The target is a DUF493 domain-containing protein from Flavobacteriaceae.

Target sequence: MLLFCLEMDKKTEEFYIRLKEELSTTSVWPSEYLYKFIVPTSPKKIEEVENAFDNIGAVIQTKQSKNAKYTSVSINVMMESPEHVIEKYIEVSSIEGIISL

Starting minibinder sequence: GLFRRLLKEFIQVLEELIEKFKNDAQIKHLDEASLKEVQKILANITDDSKAIVKLTVESILDDKKIVAAATSRDKSVMQQILNLN

Predicted starting complex, target first:
């Protein structure tokens, strides 16, 4: 069970480090950020993603795959800092089957 | 996510998927032994895998920054994936 949490391992950590560096050097903050996630189609999982962005003025759009088994969630939102961007990736990373694009 | 930063590696995977799918399209003219080999290839391409790949491609094509940086070949590969059955 705890080894499962270590899948935020080297590759995921390298992604966050590179993303933080890029955001810090290429943008002035606050700045609009576009998240895109794919989850297995589930009202619960879609709600969990949406709840991570509650009350911060996010504009959320969803689209199902043709077979309806997967849902993409696109989120346009004003983020206050690169750290805030990464915080949200981490917050939703525990959702089973989520793919962060 | 990783796909937005590894576009070239993702495009290579898509090209491999298209090649496998083109071989499936030729299946109608194959004997029974060849059908078994194509069925083995198709076992690696599920409806779920196609759904995820198509959603990923659609998501990438909606990102104007990525589209602006993508080559004409990259866009053509992605469009071919969207046109798969």
């Amino acid at each position: 069970m705890l080894l499962f949490c270590l899948e935020m391992d080297k590759k995921t950590e390298e992604f966050y480090i590179r993303l933080k560096e890029e955001l810090s050097t290429t943008s002035v903050w606050p700045s609009e950020y576009l998240y895109k996630f794919i989850v297995p189609t589930s009202p619960k999982k879609i709600e969990e993603v949406e709840n991570a962005f509650d009350n911060i003025g996010a504009v959320i759009q969803t689209k199902q795959s043709k077979n309806a088994k997967y849902t993409s969630v696109s989120i346009n939102v004003m983020m206050e800092s690169p750290e805030h961007v990464i915080e949200k990736y981490i917050e939703v990373s525990s959702i089973e089957g989520i793919i962060s694009l | 996510g990783l796909f937005r930063r590894l576009l070239k590696e993702f495009i290579q995977v898509l090209e491999e998927l298209i090649e496998k799918f083109k071989n499936d399209a030729q299946i109608k003219h194959l004997d029974e032994a060849s059908l078994k080999e194509v069925q083995k290839i198709l076992a690696n391409i599920t409806d779920d895998s196609k759904a995820i790949v198509k959603l990923t491609v659609e998501s990438i094509l909606d990102d104007k920054k990525i589209v602006a940086a993508a080559t004409s070949r990259d866009k053509s590969v992605m469009q071919q994936i969207l046109n798969l059955n």

Every complex described here is a computed model, and every binding outcome is predicted from such models rather than measured.

## Round 1: Leu55

Changing the binder's leucine 55 to tryptophan makes predicted binding weaker. From helix 3, Leu55 nestles among the target's Ile38, Ser65, Tyr70 and Thr71, whereas the variant cannot be placed on the target with confidence. Tryptophan is also hydrophobic, but its rigid double ring is probably too large for this space. The starting design remains the incumbent, the best so far and the basis for the next edit.

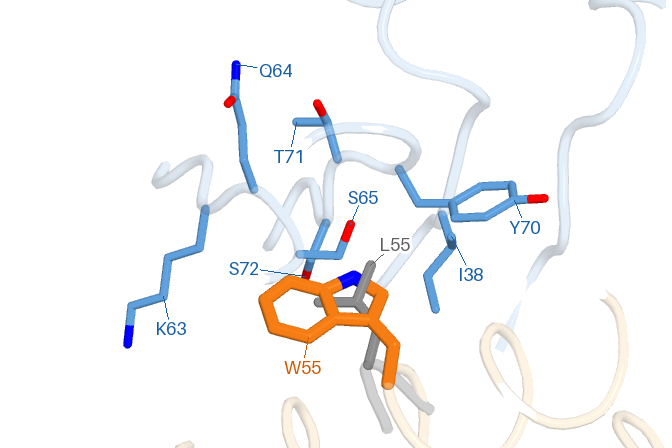
Leucine 55 to tryptophan, with the old side chain in gray, the new one in orange, and target residues including Ile38, Ser65 and Tyr70 in blue. Each close-up shows one of several predicted models, with close polar atoms joined by dashes; some don't hold up in repeat predictions, and the text doesn't count them.

## Round 2: Leu55, Glu58 and Ser59

Together, leucine 55 to alanine, glutamate 58 to glycine and serine 59 to threonine give a poorer predicted binder. In the incumbent, Glu58 forms a salt bridge with target Lys63, and Ser59 rests against target Lys36. The variant has no reliable pose. Lost hydrophobic bulk, a missing charge and a helix loosened by glycine could all contribute, but their effects cannot be separated.

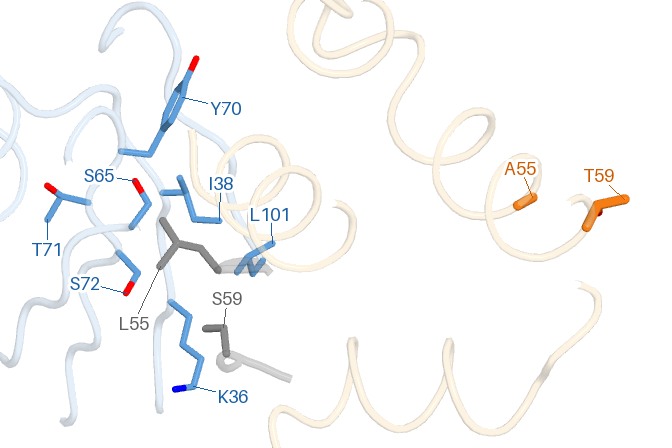
Leucine 55 to alanine and serine 59 to threonine, overlaid on the incumbent's pose near target Lys36, Ile38 and Tyr70.

## Round 3: Asp47

Predicted binding is weaker after editing aspartate 47 to glutamine. This binder loop residue only grazes target Asn67, yet the variant's placement becomes uncertain. So faint a contact does not explain the result.

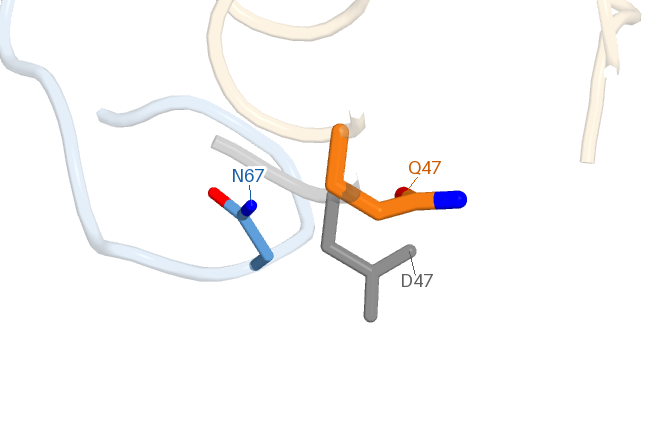
Aspartate 47 to glutamine, beside target Asn67.

## Round 4: Arg5

Arginine 5 to alanine leaves predicted binding about the same. On the binder's helix 1, Arg5 lies near target Arg18, another positive charge. Alanine removes that possible repulsion but makes no lasting contact, and the pose shifts. The like charges apparently cost little, and the edit is not kept.

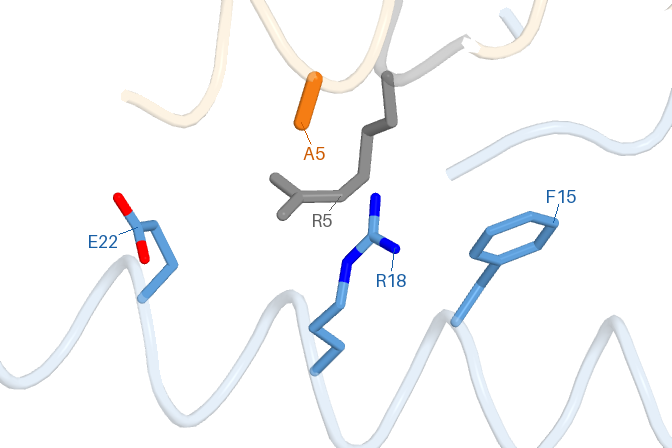
Arginine 5 to alanine, with target Phe15, Arg18 and Glu22.

## Round 5: Gly1

With glycine 1 to valine, the design is neither a better nor a poorer predicted binder. At the binder's amino terminus, glycine only brushes target Phe15, Tyr89, Ser100 and Leu101. In a shifted pose, valine meets target Leu23 and Tyr33, while binder Arg5 leans on target Glu22. New contacts need not add up to a net gain, and the incumbent stands.

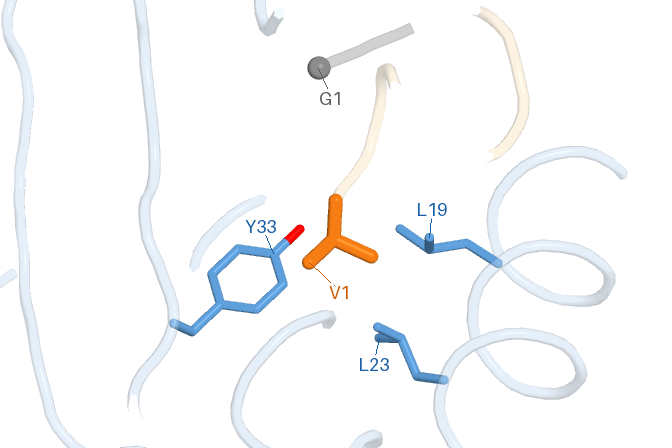
Glycine 1 to valine near target Leu19, Leu23 and Tyr33, with the old binder overlaid on the new pose.

## Round 6: Ala51

Alanine 51 to glycine yields a poorer predicted binder. Ala51 lightly touches target Ser65, Asn67 and Tyr70, and without its methyl group no dependable pose emerges. Alanine favors helices much more than glycine does, so the cost may lie partly in a less stable helix 3.

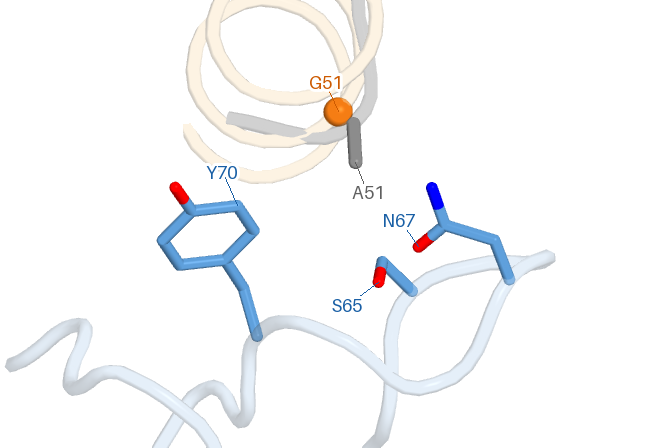
Alanine 51 to glycine, facing target Ser65, Asn67 and Tyr70.

## Round 7: Asp48

Editing aspartate 48 to phenylalanine weakens predicted binding. Asp48, on helix 3, pairs its negative charge with target Lys69 and lies against target Tyr70. Phenylalanine could in principle stack with that tyrosine, but the variant finds no convincing placement. Losing the salt bridge is a plausible cause.

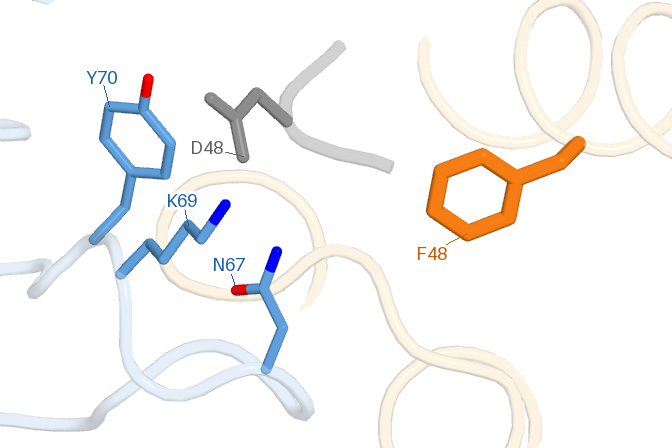
Aspartate 48 to phenylalanine, overlaid on the incumbent's pose near target Asn67, Lys69 and Tyr70.

## Round 8: Leu55

Leucine 55 to tyrosine makes a poorer predicted binder. Leucine's fit against target Ile38, Ser65, Tyr70 and Thr71 gives way to an uncertain pose. As with tryptophan, a broad, flat ring seems ill suited to a space that accepts a compact, branched side chain.

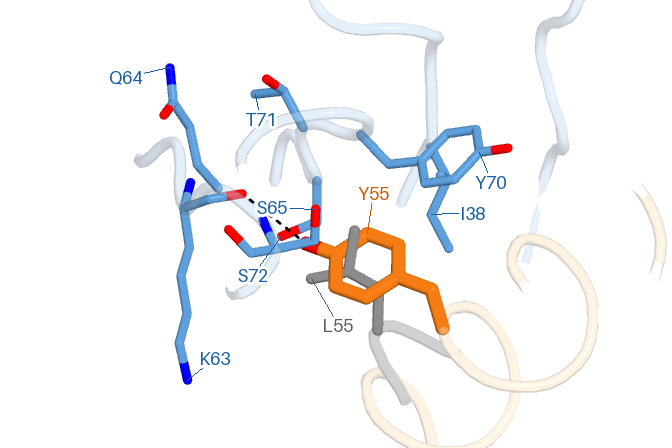
Leucine 55 to tyrosine, among target Ile38, Ser65, Tyr70 and Thr71.

## Round 9: Asp47, Asp48 and Ile52

This round combines aspartate 47 to serine, aspartate 48 to valine and isoleucine 52 to lysine, and predicted binding is weaker. On the incumbent's helix 3, Ile52 sits against target Tyr70 and Ile99, largely nonpolar surroundings that probably disfavor a charge. Valine also cannot replace the salt bridge to target Lys69. The variant lacks a trustworthy pose, and no single edit can be blamed.

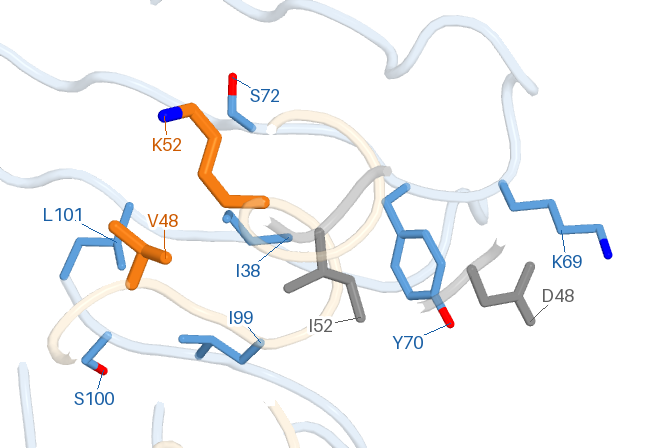
Isoleucine 52 to lysine and aspartate 48 to valine, overlaid on the incumbent's pose near target Lys69, Tyr70 and Ile99.

## Round 10: Arg5

Predicted binding is essentially unchanged by arginine 5 to asparagine. The neutral amide removes the positive charge near target Arg18 and finds no steady partner. This agrees with the alanine result and suggests that binder position 5 contributes little. The starting design is still the incumbent.

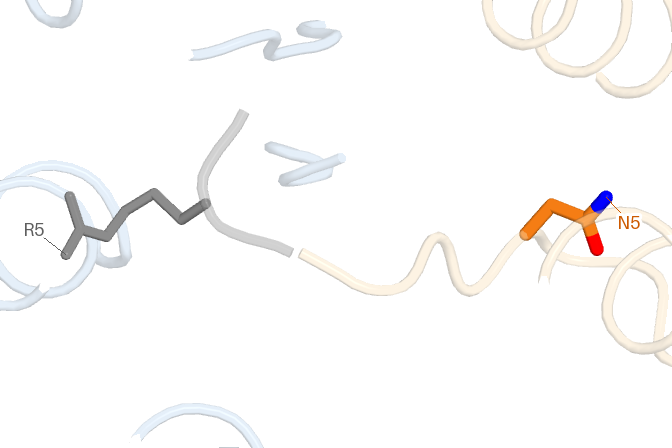
Arginine 5 to asparagine, with the old binder overlaid on the new pose and no target residue close enough to draw.

## Round 11: Gly1

Glycine 1 to proline gives a comparable predicted binder and is not kept. The pose shifts, and glycine's faint contacts disappear without a stable replacement. Since flexible glycine, branched valine and rigid proline fare alike, the binder's first residue probably carries little of the interface.

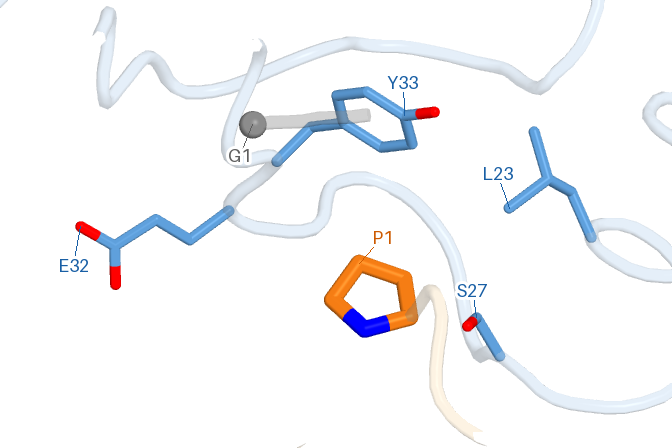
Glycine 1 to proline near target Leu23, Ser27, Glu32 and Tyr33, with the old binder overlaid on the new pose.

## Round 12: Lys50

Lysine 50 to leucine makes predicted binding stronger, and the variant becomes the incumbent. Neither side chain at this helix 3 position holds a contact with the target, but the pose changes. On the binder's helix 2, Lys28 gains a salt bridge to target Glu22, while His29 settles against target Leu19 and hydrogen bonds to target Tyr33. Binder Thr56 loses its packing against target Leu101.

The effect therefore looks indirect. Leucine may alter how the binder's helices sit together, helping to present helix 2, though the contacts do not establish this.

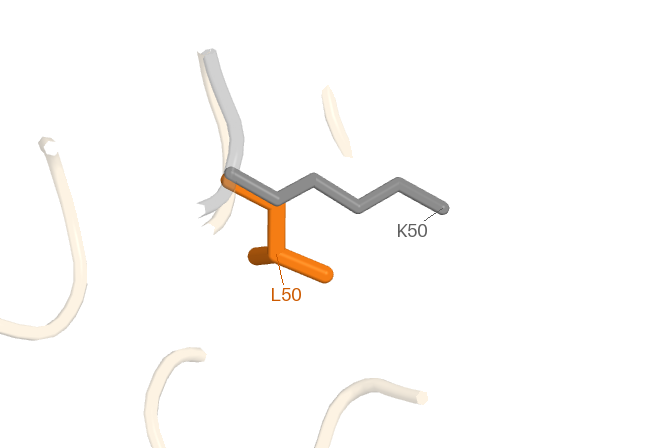
Lysine 50 to leucine, with no target residue near enough to show.

## Round 13: Leu55

Against the new incumbent, leucine 55 to phenylalanine is a far poorer predicted binder. Leu55 still fits against target Ile38, Ser65 and Tyr70, while the variant cannot be confidently positioned. Phenylalanine lacks the polar groups of tyrosine and tryptophan, so ring size and shape are the likeliest shared problem.

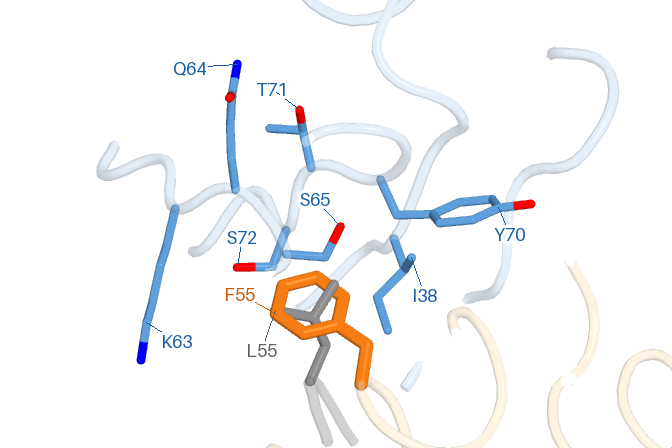
Leucine 55 to phenylalanine, beside target Ile38, Ser65 and Tyr70.

## Round 14: Asp48

Predicted binding becomes far weaker with aspartate 48 to lysine. The incumbent's Asp48 forms a salt bridge with target Lys69, and both touches and hydrogen bonds to target Tyr70. No reliable pose survives the edit. Like phenylalanine, lysine removes the carboxylate, and it probably adds repulsion from target Lys69.

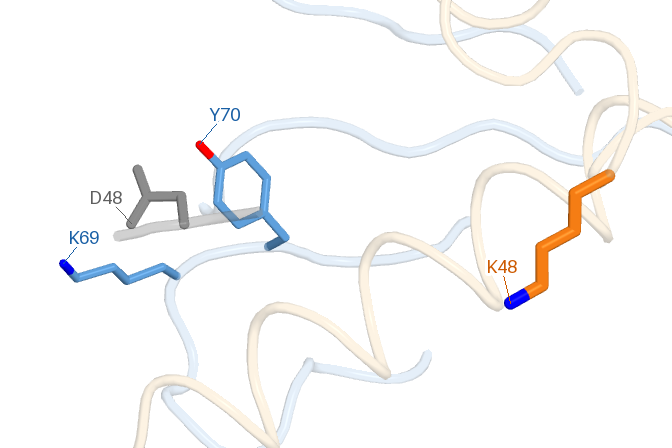
Aspartate 48 to lysine, overlaid on the incumbent's pose beside target Lys69 and Tyr70.

## Round 15: Glu32, Glu37 and Ile52

Combining glutamate 32 to tyrosine, glutamate 37 to methionine and isoleucine 52 to asparagine produces a much poorer predicted binder. On the incumbent's helix 2, Glu32 pairs with target Arg18, and Glu37 lies against target Ile99. The edits remove that charge pair and put a polar amide where Ile52 meets target Tyr70 and Ile99. Either could explain the uncertain pose, and the methionine cannot be ruled out.

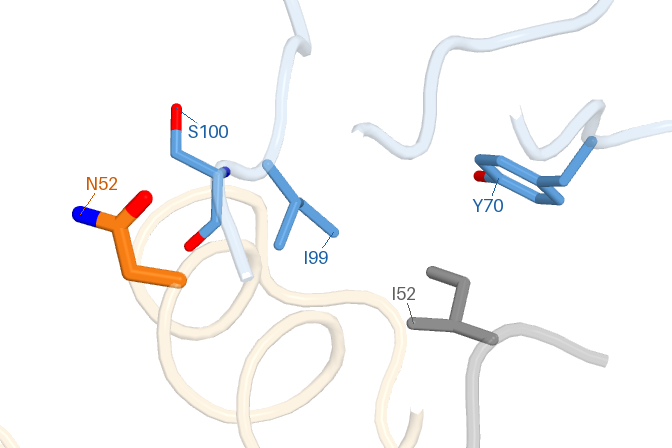
Isoleucine 52 to asparagine, overlaid on the incumbent's pose near target Tyr70, Ile99 and Ser100.

## Round 16: Ala33, Ser34 and Asp48

With alanine 33 to glutamate, serine 34 to alanine and aspartate 48 to leucine, predicted binding is far weaker. On the incumbent's helix 2, Ala33 presses against target Leu101, which Ser34 only skims. The variant has no well-defined placement. Losing Asp48 may be enough, given the single edits there, but a larger, charged side chain beside target Leu101 could add to the cost.

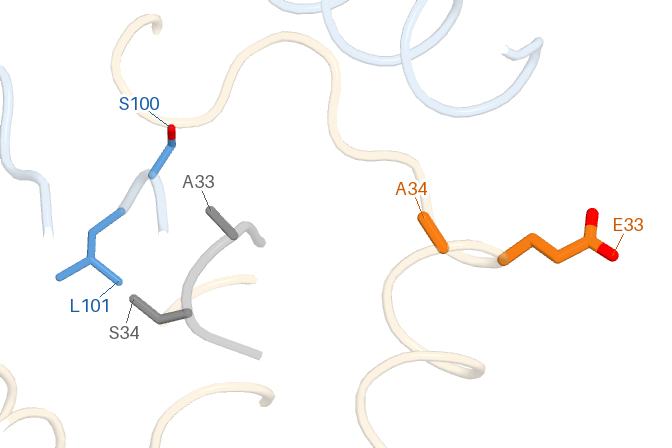
Alanine 33 to glutamate and serine 34 to alanine, overlaid on the incumbent's pose near target Ser100 and Leu101.

## Round 17: Lys54, Thr56 and Asp74

Lysine 54 to glutamine, threonine 56 to isoleucine and aspartate 74 to histidine together make a far better predicted binder, which becomes the incumbent. On helix 3, Thr56 only grazes target Ile38 and Leu101, whereas Ile56 packs against that leucine. Exchanging a hydroxyl for hydrocarbon plausibly suits this nonpolar patch.

Gln54 lightly touches target Lys66, where Lys54 had no lasting contact, and removing the positive charge may ease the approach. On the binder's helix 5, position 74 makes no steady contact before or after, but Leu82 gains a backbone hydrogen bond to target Lys66. Meanwhile, binder His29 loses its contacts with target Tyr33, and binder Ser59 loses a backbone hydrogen bond to target Lys36. The edits are not tested apart, so the credit belongs to the set.

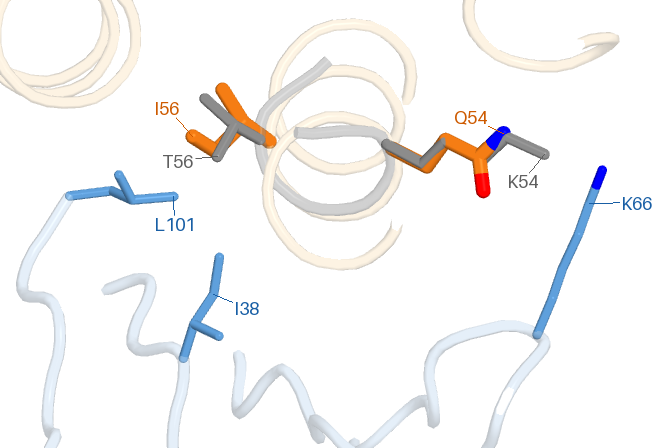
Threonine 56 to isoleucine and lysine 54 to glutamine, with target Ile38, Lys66 and Leu101.

## Round 18: Ala25, Leu30 and Glu37

Alanine 25 to isoleucine, leucine 30 to arginine and glutamate 37 to histidine leave predicted binding roughly level, so the incumbent stays. All lie on helix 2. Ile25 keeps alanine's contacts with target Glu22, Leu23 and Thr26, and His37 stays against target Ile99. Arg30 retains target Lys36 and Leu101 and also reaches Leu34, perhaps because its long hydrocarbon stem can stand in for leucine. Binder Gln26 gains a hydrogen bond to the backbone of target Leu34, while binder His29 loses its packing with target Tyr89. The edits may each be tolerated, or their effects may cancel.

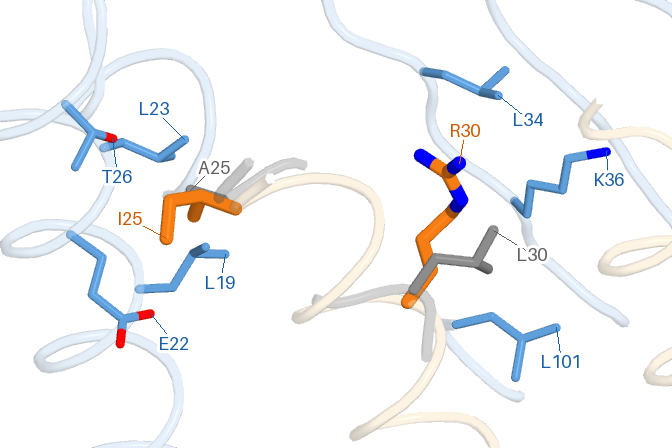
Alanine 25 to isoleucine and leucine 30 to arginine, near target Glu22, Leu23, Thr26, Leu34, Lys36 and Leu101.

## What this target wants

The best design comes from round 17 and is a far better predicted binder than the start. It carries lysine 50 to leucine, lysine 54 to glutamine, threonine 56 to isoleucine and aspartate 74 to histidine.

Final sequence: GLFRRLLKEFIQVLEELIEKFKNDAQIKHLDEASLKEVQKILANITDDSLAIVQLIVESILDDKKIVAAATSRHKSVMQQILNLN

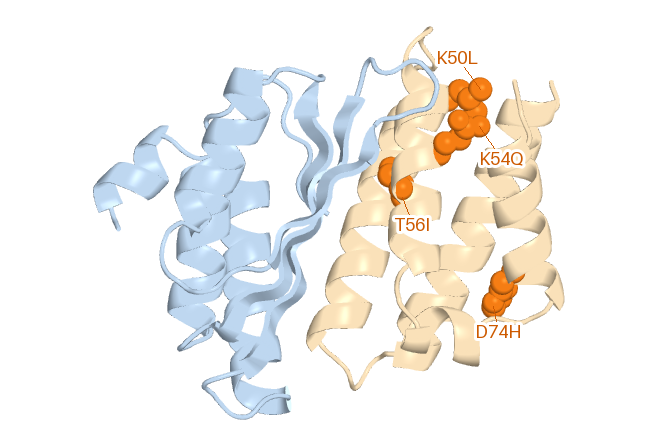
The final complex, with the target in pale blue, the binder in pale orange and side chains that differ from the start as orange spheres.

In the confidently modelled final interface, the binder engages mainly through helices 2 and 3. On helix 3, the predictions most clearly favor leucine at 55, fitted among target Ile38, Ser65, Tyr70, Thr71 and Ser72, and aspartate at 48, paired with target Lys69 and hydrogen bonded to target Tyr70. They also appear to favor nonpolar side chains at 52 and 56, facing target Tyr70, Ile99 and Leu101, although that evidence comes from combined edits. Farther along, the binder's acidic Glu58 and Asp62 complement target Lys63 and Lys36.

On helix 2, binder Lys28 and Glu32 pair with target Glu22 and Arg18, respectively. Binder His29 sits among target Phe15, Leu19 and Tyr89, hydrogen bonding to the tyrosine, while binder Leu30 and Ala33 cover target Leu101. These roles rest on the modelled structure, since no edit isolates them. Away from direct contact, the predictions favor leucine over lysine at binder position 50, and they favor keeping Gln54, Ile56 and His74 as a set.

The predictions argue against aromatic rings at binder position 55, losing the acid at 48, glycine at 51 and glutamine at 47. More tentatively, they also disfavor polar or charged side chains at 52.